# Sequence changes in a minibinder against a GGDEF domain protein

The target was a GGDEF domain-containing protein from Xanthomonadales.

Target sequence: LTGLPNRRAFDLALKRALEAARREQRPLSLAMLDVDHFKAVNDKYSHSIGDTVLREVGRLLIETSRASDFAARVGGEEFALIFHDTTLVQARSTCERLRQAFHAQADWADVTDLQISFSAGLAEWNGEGESESALVQRADDALYQAKQDGRDRICIG

Starting binder: DDFFDYLENLIERKIRYLDDSDPEARFYYYLRFALEAYLDEQEEAGEPEDEDDFFDYYYELPGEDYFGEYFDKLRRRRRR

Predicted structure:
């Protein structure tokens, strides 16, 4: 649908990215993202419009991240970005640029006045002692916090 | 020359010289990921590396082919 790698590819990519980061002693960061109020878009307009929104989300992820970053769709409205050689500060800067790009886009799915935002949880890998699942959990917990804090924001895990 | 040596060298060259904003660069980063995963799986299983097997692996890895046009072009050039 979006053309992005799926959940299985994401899981494998994260494992390999952490292996490389450990070997090279370089930072790695992870963002977990959800499209805000996506069910409401499908309910108000249609699943076809919702699908188009998801395609446009995927495009913005690709346009805003570096070629070396890994973008994936890991759920129906859930996306992930793996940022190699990237500190928390650098990753947050990219996520904020992405958030502003969402706000700047007019006519999502060619629907007048449709505005789309996302909530994100961002975590930097703590190093050798932190597993893939622990890193994902921290990012997920931060994503949950972003939604609880009012959505359309990035929380740090 | 061996297909896997060719592919590794091609990937290295493309990543080195393509601009980060070029969609083709993103394809080569993804291709590197797929190749490394395939080679690790073959090593763990004690199975030989095989060109056609890698092509099958690539088309199955992400569920749907994300960069199919680039990969198809690469496959056609190699077989010339």
């Amino acid at each position: 649908l979006t053309g992005l790698p799926n959940r299985r590819a994401f899981d494998l990519a994260l494992k390999r990215a952490l292996e490389a980061a450990r070997r090279e002693q370089r930072p790695l960061s992870l963002a977990m993202l959800d499209v805000d109020h996506f069910k409401a878009v499908n309910d108000k307009y249609s699943h076809s419009i919702g699908d188009t929104v998801l395609r446009e989300v995927g495009r913005l992820l690709i346009e805003t991240s570096r070629a070396s970053d890994f973008a994936a769709r890991v759920g129906g409205e859930e996306f992930a970005l793996i940022f190699h050689d990237t500190t928390l500060v650098q990753a947050r800067s990219t996520c904020e640029r992405l958030r502003q790009a969402f706000h700047a886009q007019a006519d999502w799915a060619d629907v007048t006045d449709l505005q789309i935002s996302f909530s994100a949880g961002l975590a930097e890998w703590n190093g050798e002692g932190e597993s893939e699942s622990a890193l994902v959990q921290r990012a997920d917990d931060a994503l949950y916090q972003a939604k609880q804090d009012g959505r359309d924001r990035i929380c740090i895990g | 020359d061996d297909f896997f040596d060719y592919l590794e060298n091609l990937i290295e060259r493309k990543i080195r010289y393509l601009d980060d904003s070029d969609p083709e660069a993103r394809f080569y980063y993804y291709l590197r990921f797929a190749l490394e995963a395939y080679l690790d799986e073959q090593e763990e299983a004690g199975e030989p590396e095989d060109e056609d097997d890698f092509f099958d692996y690539y088309y199955e890895l992400p569920g749907e082919d994300y960069f199919g046009e680039y990969f198809d072009k690469l496959r056609r050039r190699r077989r010339r």

Every structure and effect reported here came from a computed prediction of the interface, not from measurement.

## 1. R26K + G63T + Y66Q

Binder Arg26, in helix 2, hydrogen-bonded to target Ser65 and the backbone of Arg66 and Asp69. In a binder loop, Tyr66 lay against target Gly3 and Ile62, while Gly63 had no stable contact. The candidate scored below the starting design. It could not be placed confidently, leaving the cause unresolved.

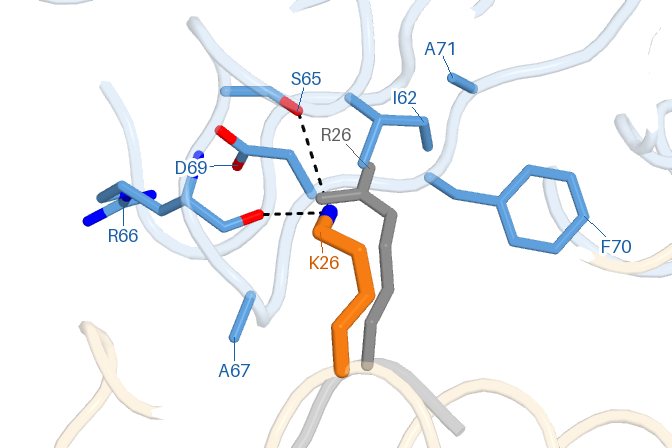
R26K near target Ser65, Arg66 and Asp69, with the old side chain gray, the new one orange and target residues blue. Here and below, any dashes link polar atoms that lie close in one sampled model; the text counts only contacts that most of the models share.

## 2. A37T + Y57M + F71I

Binder Ala37 (helix 2) grazed target Leu12 and Arg16, Tyr57 (helix 3) grazed Leu12, and Phe71 (helix 4) had no lasting contact. Predicted binding was essentially unchanged, and the starting design was kept. Thr37 stayed marginal and Met57 lost contact, suggesting that these positions contributed little.

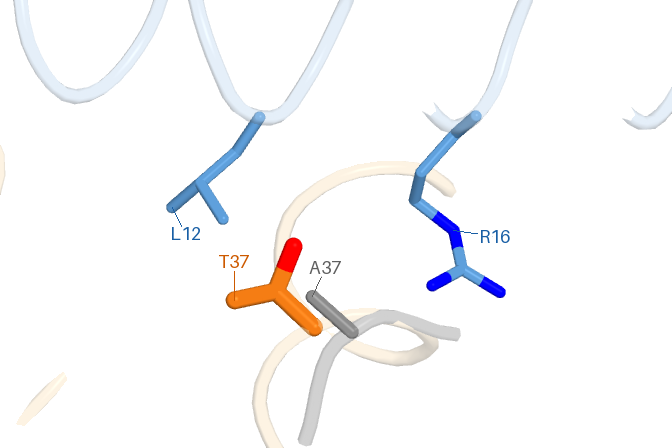
A37T beside target Leu12 and Arg16.

## 3. D53G + Y66V

Binder Asp53, in helix 3, had no stable target partner, whereas Tyr66 touched target Gly3 and Ile62. The pair was predicted to improve binding, and this candidate became the working design. Val66 rested on target Pro5. A compact hydrophobic group may have suited that ring, although neither change was tested alone.

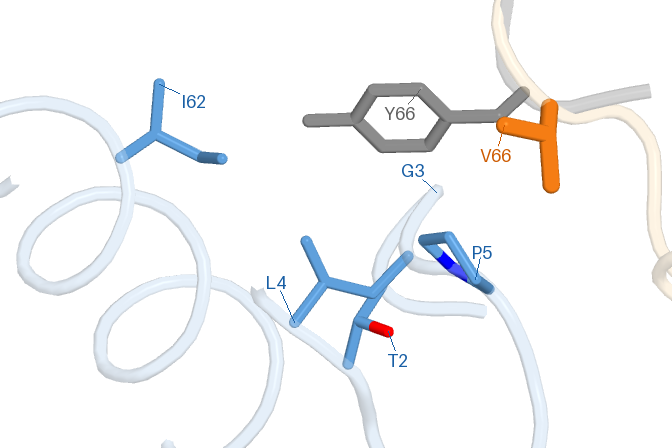
Y66V with target Gly3, Pro5 and Ile62.

## 4. E36K + Y57W + L61T

Binder Glu36 (helix 2) formed a salt bridge with target Arg16. In helix 3, Tyr57 brushed target Leu12, and Leu61 brushed Asn6, Arg8, Ala9 and Leu12. This candidate scored below the working design. Lys36 lay against Arg16, Trp57 remained peripheral, and Thr61 contacted Asn6 and Ala9. A positive charge beside arginine or the loss of leucine's nonpolar surface may have been responsible.

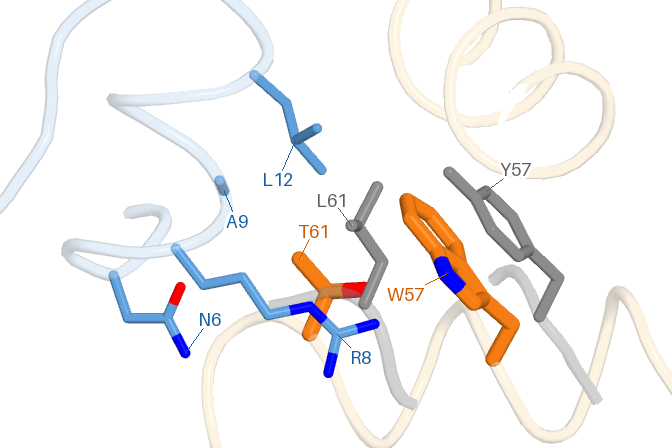
L61T and Y57W near target Asn6, Arg8, Ala9 and Leu12.

## 5. F33Q + E36Q + E64F

Binder Phe33 (helix 2) sat against target Leu12, Ala13, Arg16 and Phe70. Glu36 paired with target Arg16, and loop residue Glu64 hydrogen-bonded to the backbone of target Leu1. The changes were predicted to impair binding severely. No reliable pose emerged. Putting polar glutamine on a largely hydrophobic patch was one possible cause.

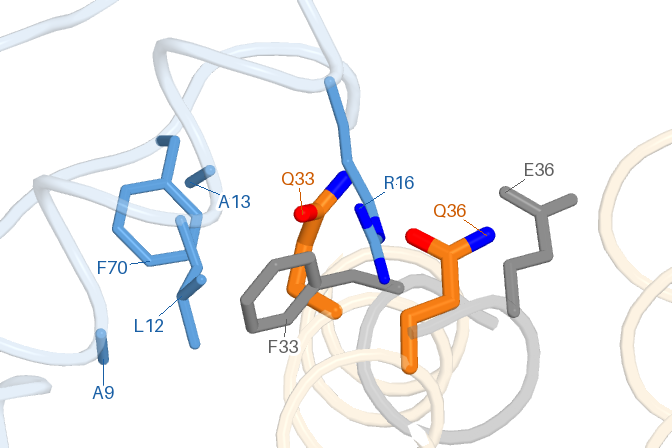
F33Q and E36Q with target Leu12, Arg16 and Phe70.

## 6. G63A + E64Q

In the binder loop, Gly63 lightly touched target Asn6, and Glu64 bonded to target Leu1. The candidate scored far below the working design, and its placement was uncertain. The loop may have needed glycine's backbone freedom or glutamate's charge.

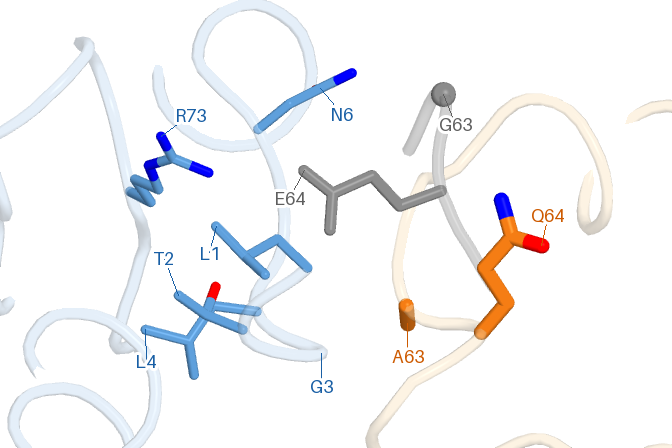
E64Q and G63A, superimposed on the earlier pose, near target Leu1, Asn6 and Arg73.

## 7. A37S

Binder Ala37 rested against target Leu12. Serine left predicted binding about level and was not retained. It only grazed target Arg16, so the small contact with Leu12 appeared dispensable.

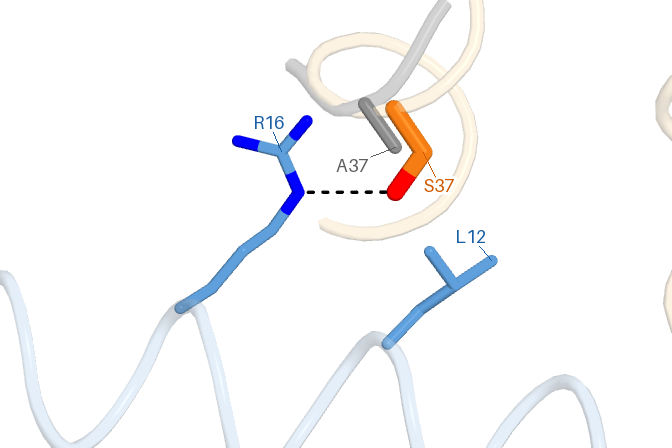
A37S beside target Leu12 and Arg16.

## 8. P62F

Binder Pro62, in helix 3, made a backbone hydrogen bond to target Asn6. The candidate scored above the working design and replaced it. Phe62 took over the contact with target Pro5 from binder Val66. Binder Glu60 gained a backbone hydrogen bond to Asn6 and a salt bridge with target Arg8, while binder Tyr30 bonded to the backbone of target Ala71. Aromatic rings pack well against proline, which, together with the new polar contacts, probably explained the gain.

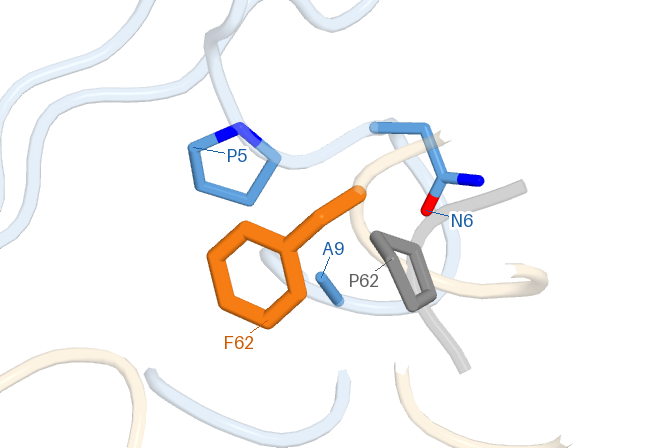
P62F with target Pro5, Asn6 and Ala9.

## 9. D19A + G68P

Neither binder Asp19 (loop) nor Gly68 (helix 4) consistently touched the target. The candidate scored on a par with the working design and was set aside. Both new residues also stayed off the interface, which likely accounted for the tolerance.

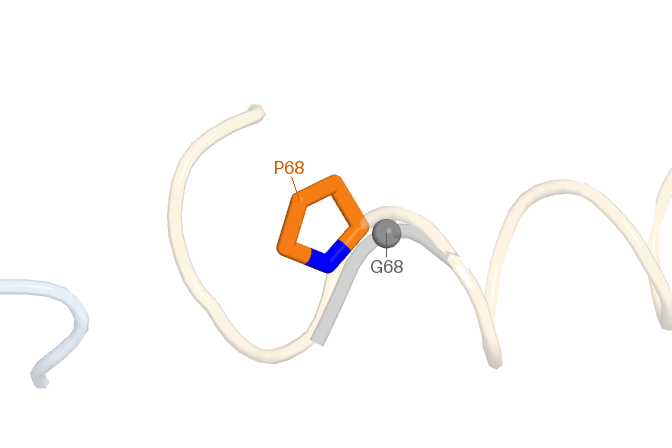
G68P, with no target residue near enough to draw.

## 10. E36Y

Binder Glu36 formed a salt bridge with target Arg16. The change had no appreciable effect on predicted binding and was not adopted. Tyr36 only skimmed Arg16, implying that this bridge was expendable, perhaps because binder Asp40 paired with the same arginine.

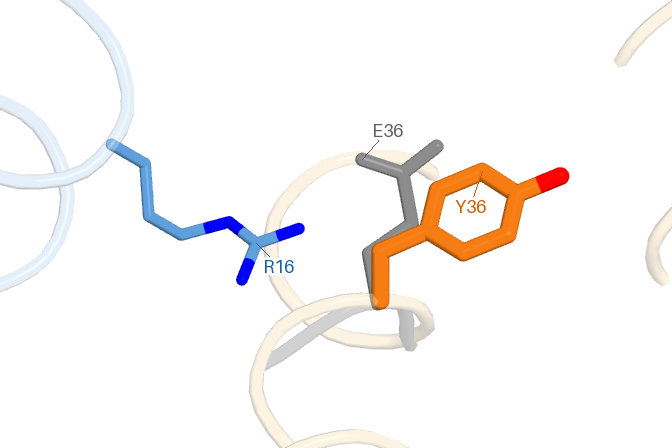
E36Y beside target Arg16.

## 11. D20F

Binder loop residue Asp20 touched target Ala67 and hydrogen-bonded to its backbone. Phenylalanine was predicted to impair binding greatly. It packed against target Ile62 and Ala67, but the hydrogen bond disappeared, as did those from binder Arg26 to target Ile62 and Ser65. The bulky ring seemingly disrupted a polar network that nonpolar contact could not replace.

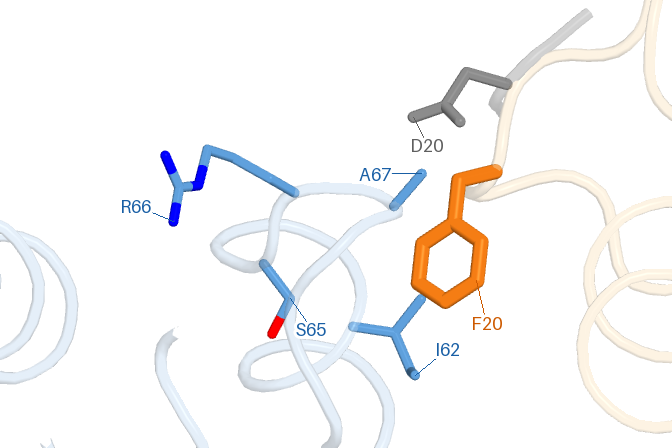
D20F near target Ile62, Ser65 and Ala67, with the old binder superimposed on the new pose.

## 12. F33L + E36Y + F71I

Binder Phe33 covered target Ala9, Leu12, Ala13, Arg16 and Phe70. Binder Glu36 paired with Arg16, and Phe71 had no stable contact. Scoring above the working design, this candidate was carried forward. Leu33 kept all of those partners but Ala9, Tyr36 made a backbone hydrogen bond to Arg16, and Ile71 stayed off the interface. Binder Phe62 now also reached target Phe70. The smaller leucine may have allowed this repacking, but its contribution was not isolated.

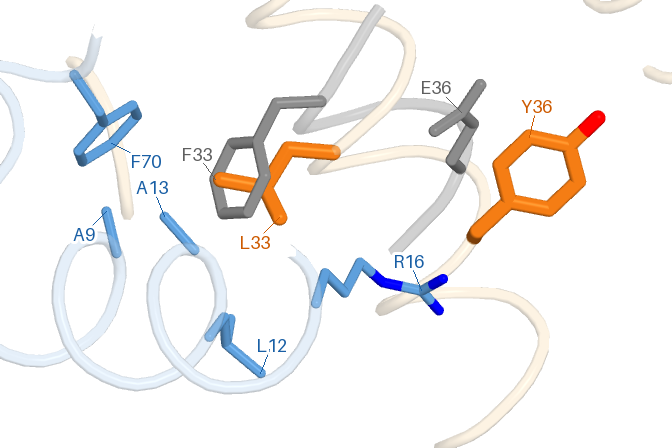
F33L and E36Y with target Leu12, Ala13, Arg16 and Phe70.

## 13. R26N + L33V + E41W

In binder helix 2, Arg26 bonded to the target backbone at Ile62, Ser65 and Arg66, Leu33 occupied the hydrophobic patch, and Glu41 paired with target Arg8. The candidate scored far below the working design. No dependable pose was found. Shorter side chains at 26 and 33 may have failed to reach their partners, and tryptophan could not form the salt bridge.

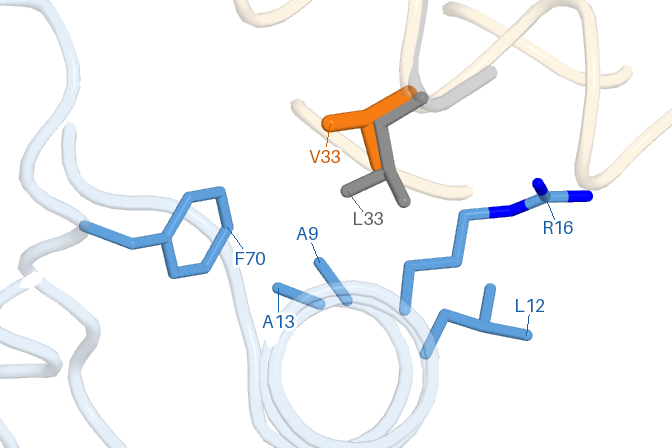
L33V, superimposed on the earlier pose, near target Leu12, Ala13 and Phe70.

## 14. D20Q + L61R

Binder Asp20 hydrogen-bonded to target Ala67 and Ser68. Leu61 shared a backbone hydrogen bond with target Asn6 and lay against Arg8, Ala9 and Leu12. Predicted binding was sharply impaired. Gln20 retained bonds to the target backbone, but Arg61 contacted only Arg8, which lost its salt bridge with binder Glu41. Charge repulsion and lost packing plausibly contributed, though D20Q may also have mattered.

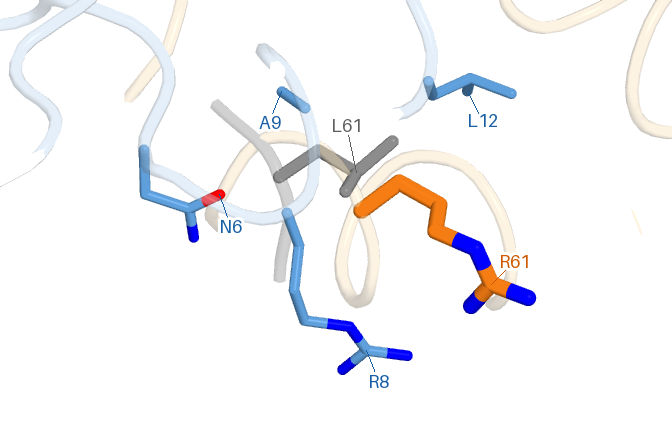
L61R with target Asn6, Arg8, Ala9 and Leu12.

## 15. R26K + D40N

Binder Arg26 bonded to the target backbone at Ile62, Ser65 and Arg66, while Asp40 (helix 2) paired with target Arg16. This candidate scored far below the working design. Lys26 bonded instead to the target backbone at Arg66, Ala67 and Asp69, and Asn40 had no stable contact. The cost could have come from losing arginine's broad hydrogen-bonding group, the salt bridge, or both.

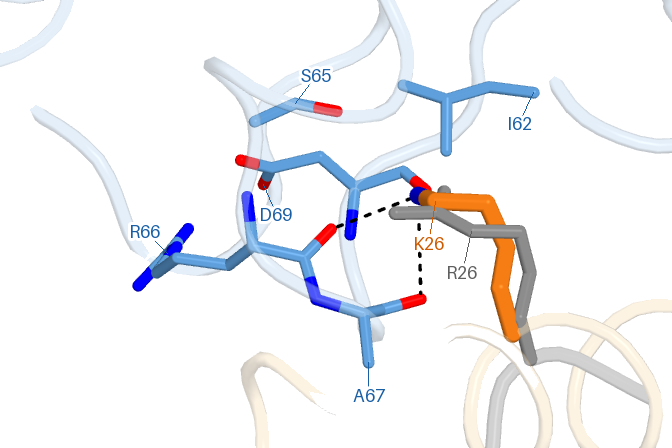
R26K among target Ile62, Ser65, Arg66, Ala67 and Asp69.

## 16. D20G + F62L

Binder Asp20 bonded to target Ala67 and Ser68, and binder Phe62 lay on target Pro5 and Phe70. Together the changes were predicted to impair binding strongly. Gly20 scarcely reached Ala67, Leu62 kept only Pro5, and binder Glu60 and Leu61 lost their backbone bonds to target Asn6. Trimming both side chains probably loosened separate parts of the interface.

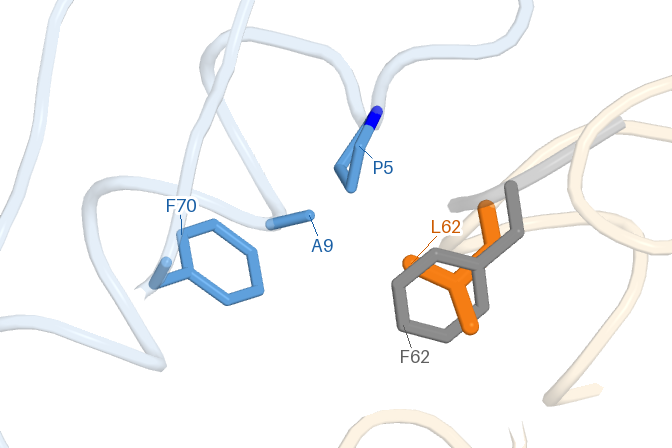
F62L near target Pro5, Ala9 and Phe70.

## 17. Y36F + L61A

Binder Tyr36 made a backbone hydrogen bond to target Arg16, while Leu61 bonded to target Asn6 and packed against Arg8, Ala9 and Leu12. The candidate scored far below the working design. Phe36 rested on Arg16, and Ala61 kept only a backbone bond to Asn6. Binder Leu33 also lost target Leu12, suggesting poorer hydrophobic coverage, although the two changes were not separated.

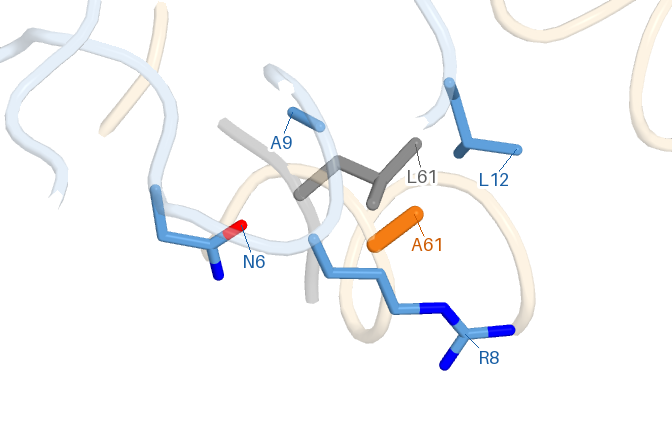
L61A with target Asn6, Arg8, Ala9 and Leu12.

## Final design and target preferences

Candidate 12 was the best overall. It carried F33L + E36Y + D53G + P62F + Y66V + F71I and scored far above the start, with a confidently predicted interface.

Final binder: DDFFDYLENLIERKIRYLDDSDPEARFYYYLRLALYAYLDEQEEAGEPEDEDGFFDYYYELFGEDVFGEYIDKLRRRRRR

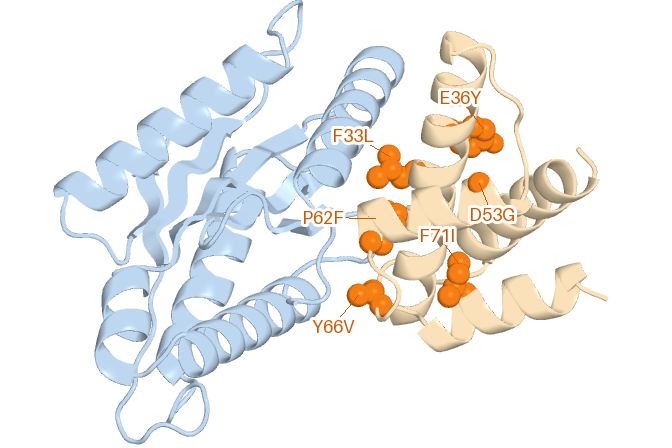
The final complex, with the target pale blue, the binder pale orange and side chains that differ from the start as orange spheres.

The predictions favored hydrophobic coverage of target Pro5, Ala9, Leu12, Ala13 and Phe70, supplied by binder Tyr30, Leu33, Leu61 and Phe62. The aromatic ring at 62 was the only gain traced to a single change. At the target loop spanning Ser65 to Ser68, they favored hydrogen bonds from binder Asp20 and Arg26, with Tyr29 packed alongside. Acidic binder residues complemented the target's arginines, Asp40 facing Arg16, and Glu41 and Glu60 facing Arg8.

Binder positions 19, 37, 68 and 71 tolerated the changes tried, and 36 accepted tyrosine. The clearest thing to avoid was a bulky aromatic at 20. On evidence from combined changes only, the predictions also disfavored replacing Arg26 or Asp40, placing small or polar residues at 33 or 61, and altering the loop at Gly63 and Glu64.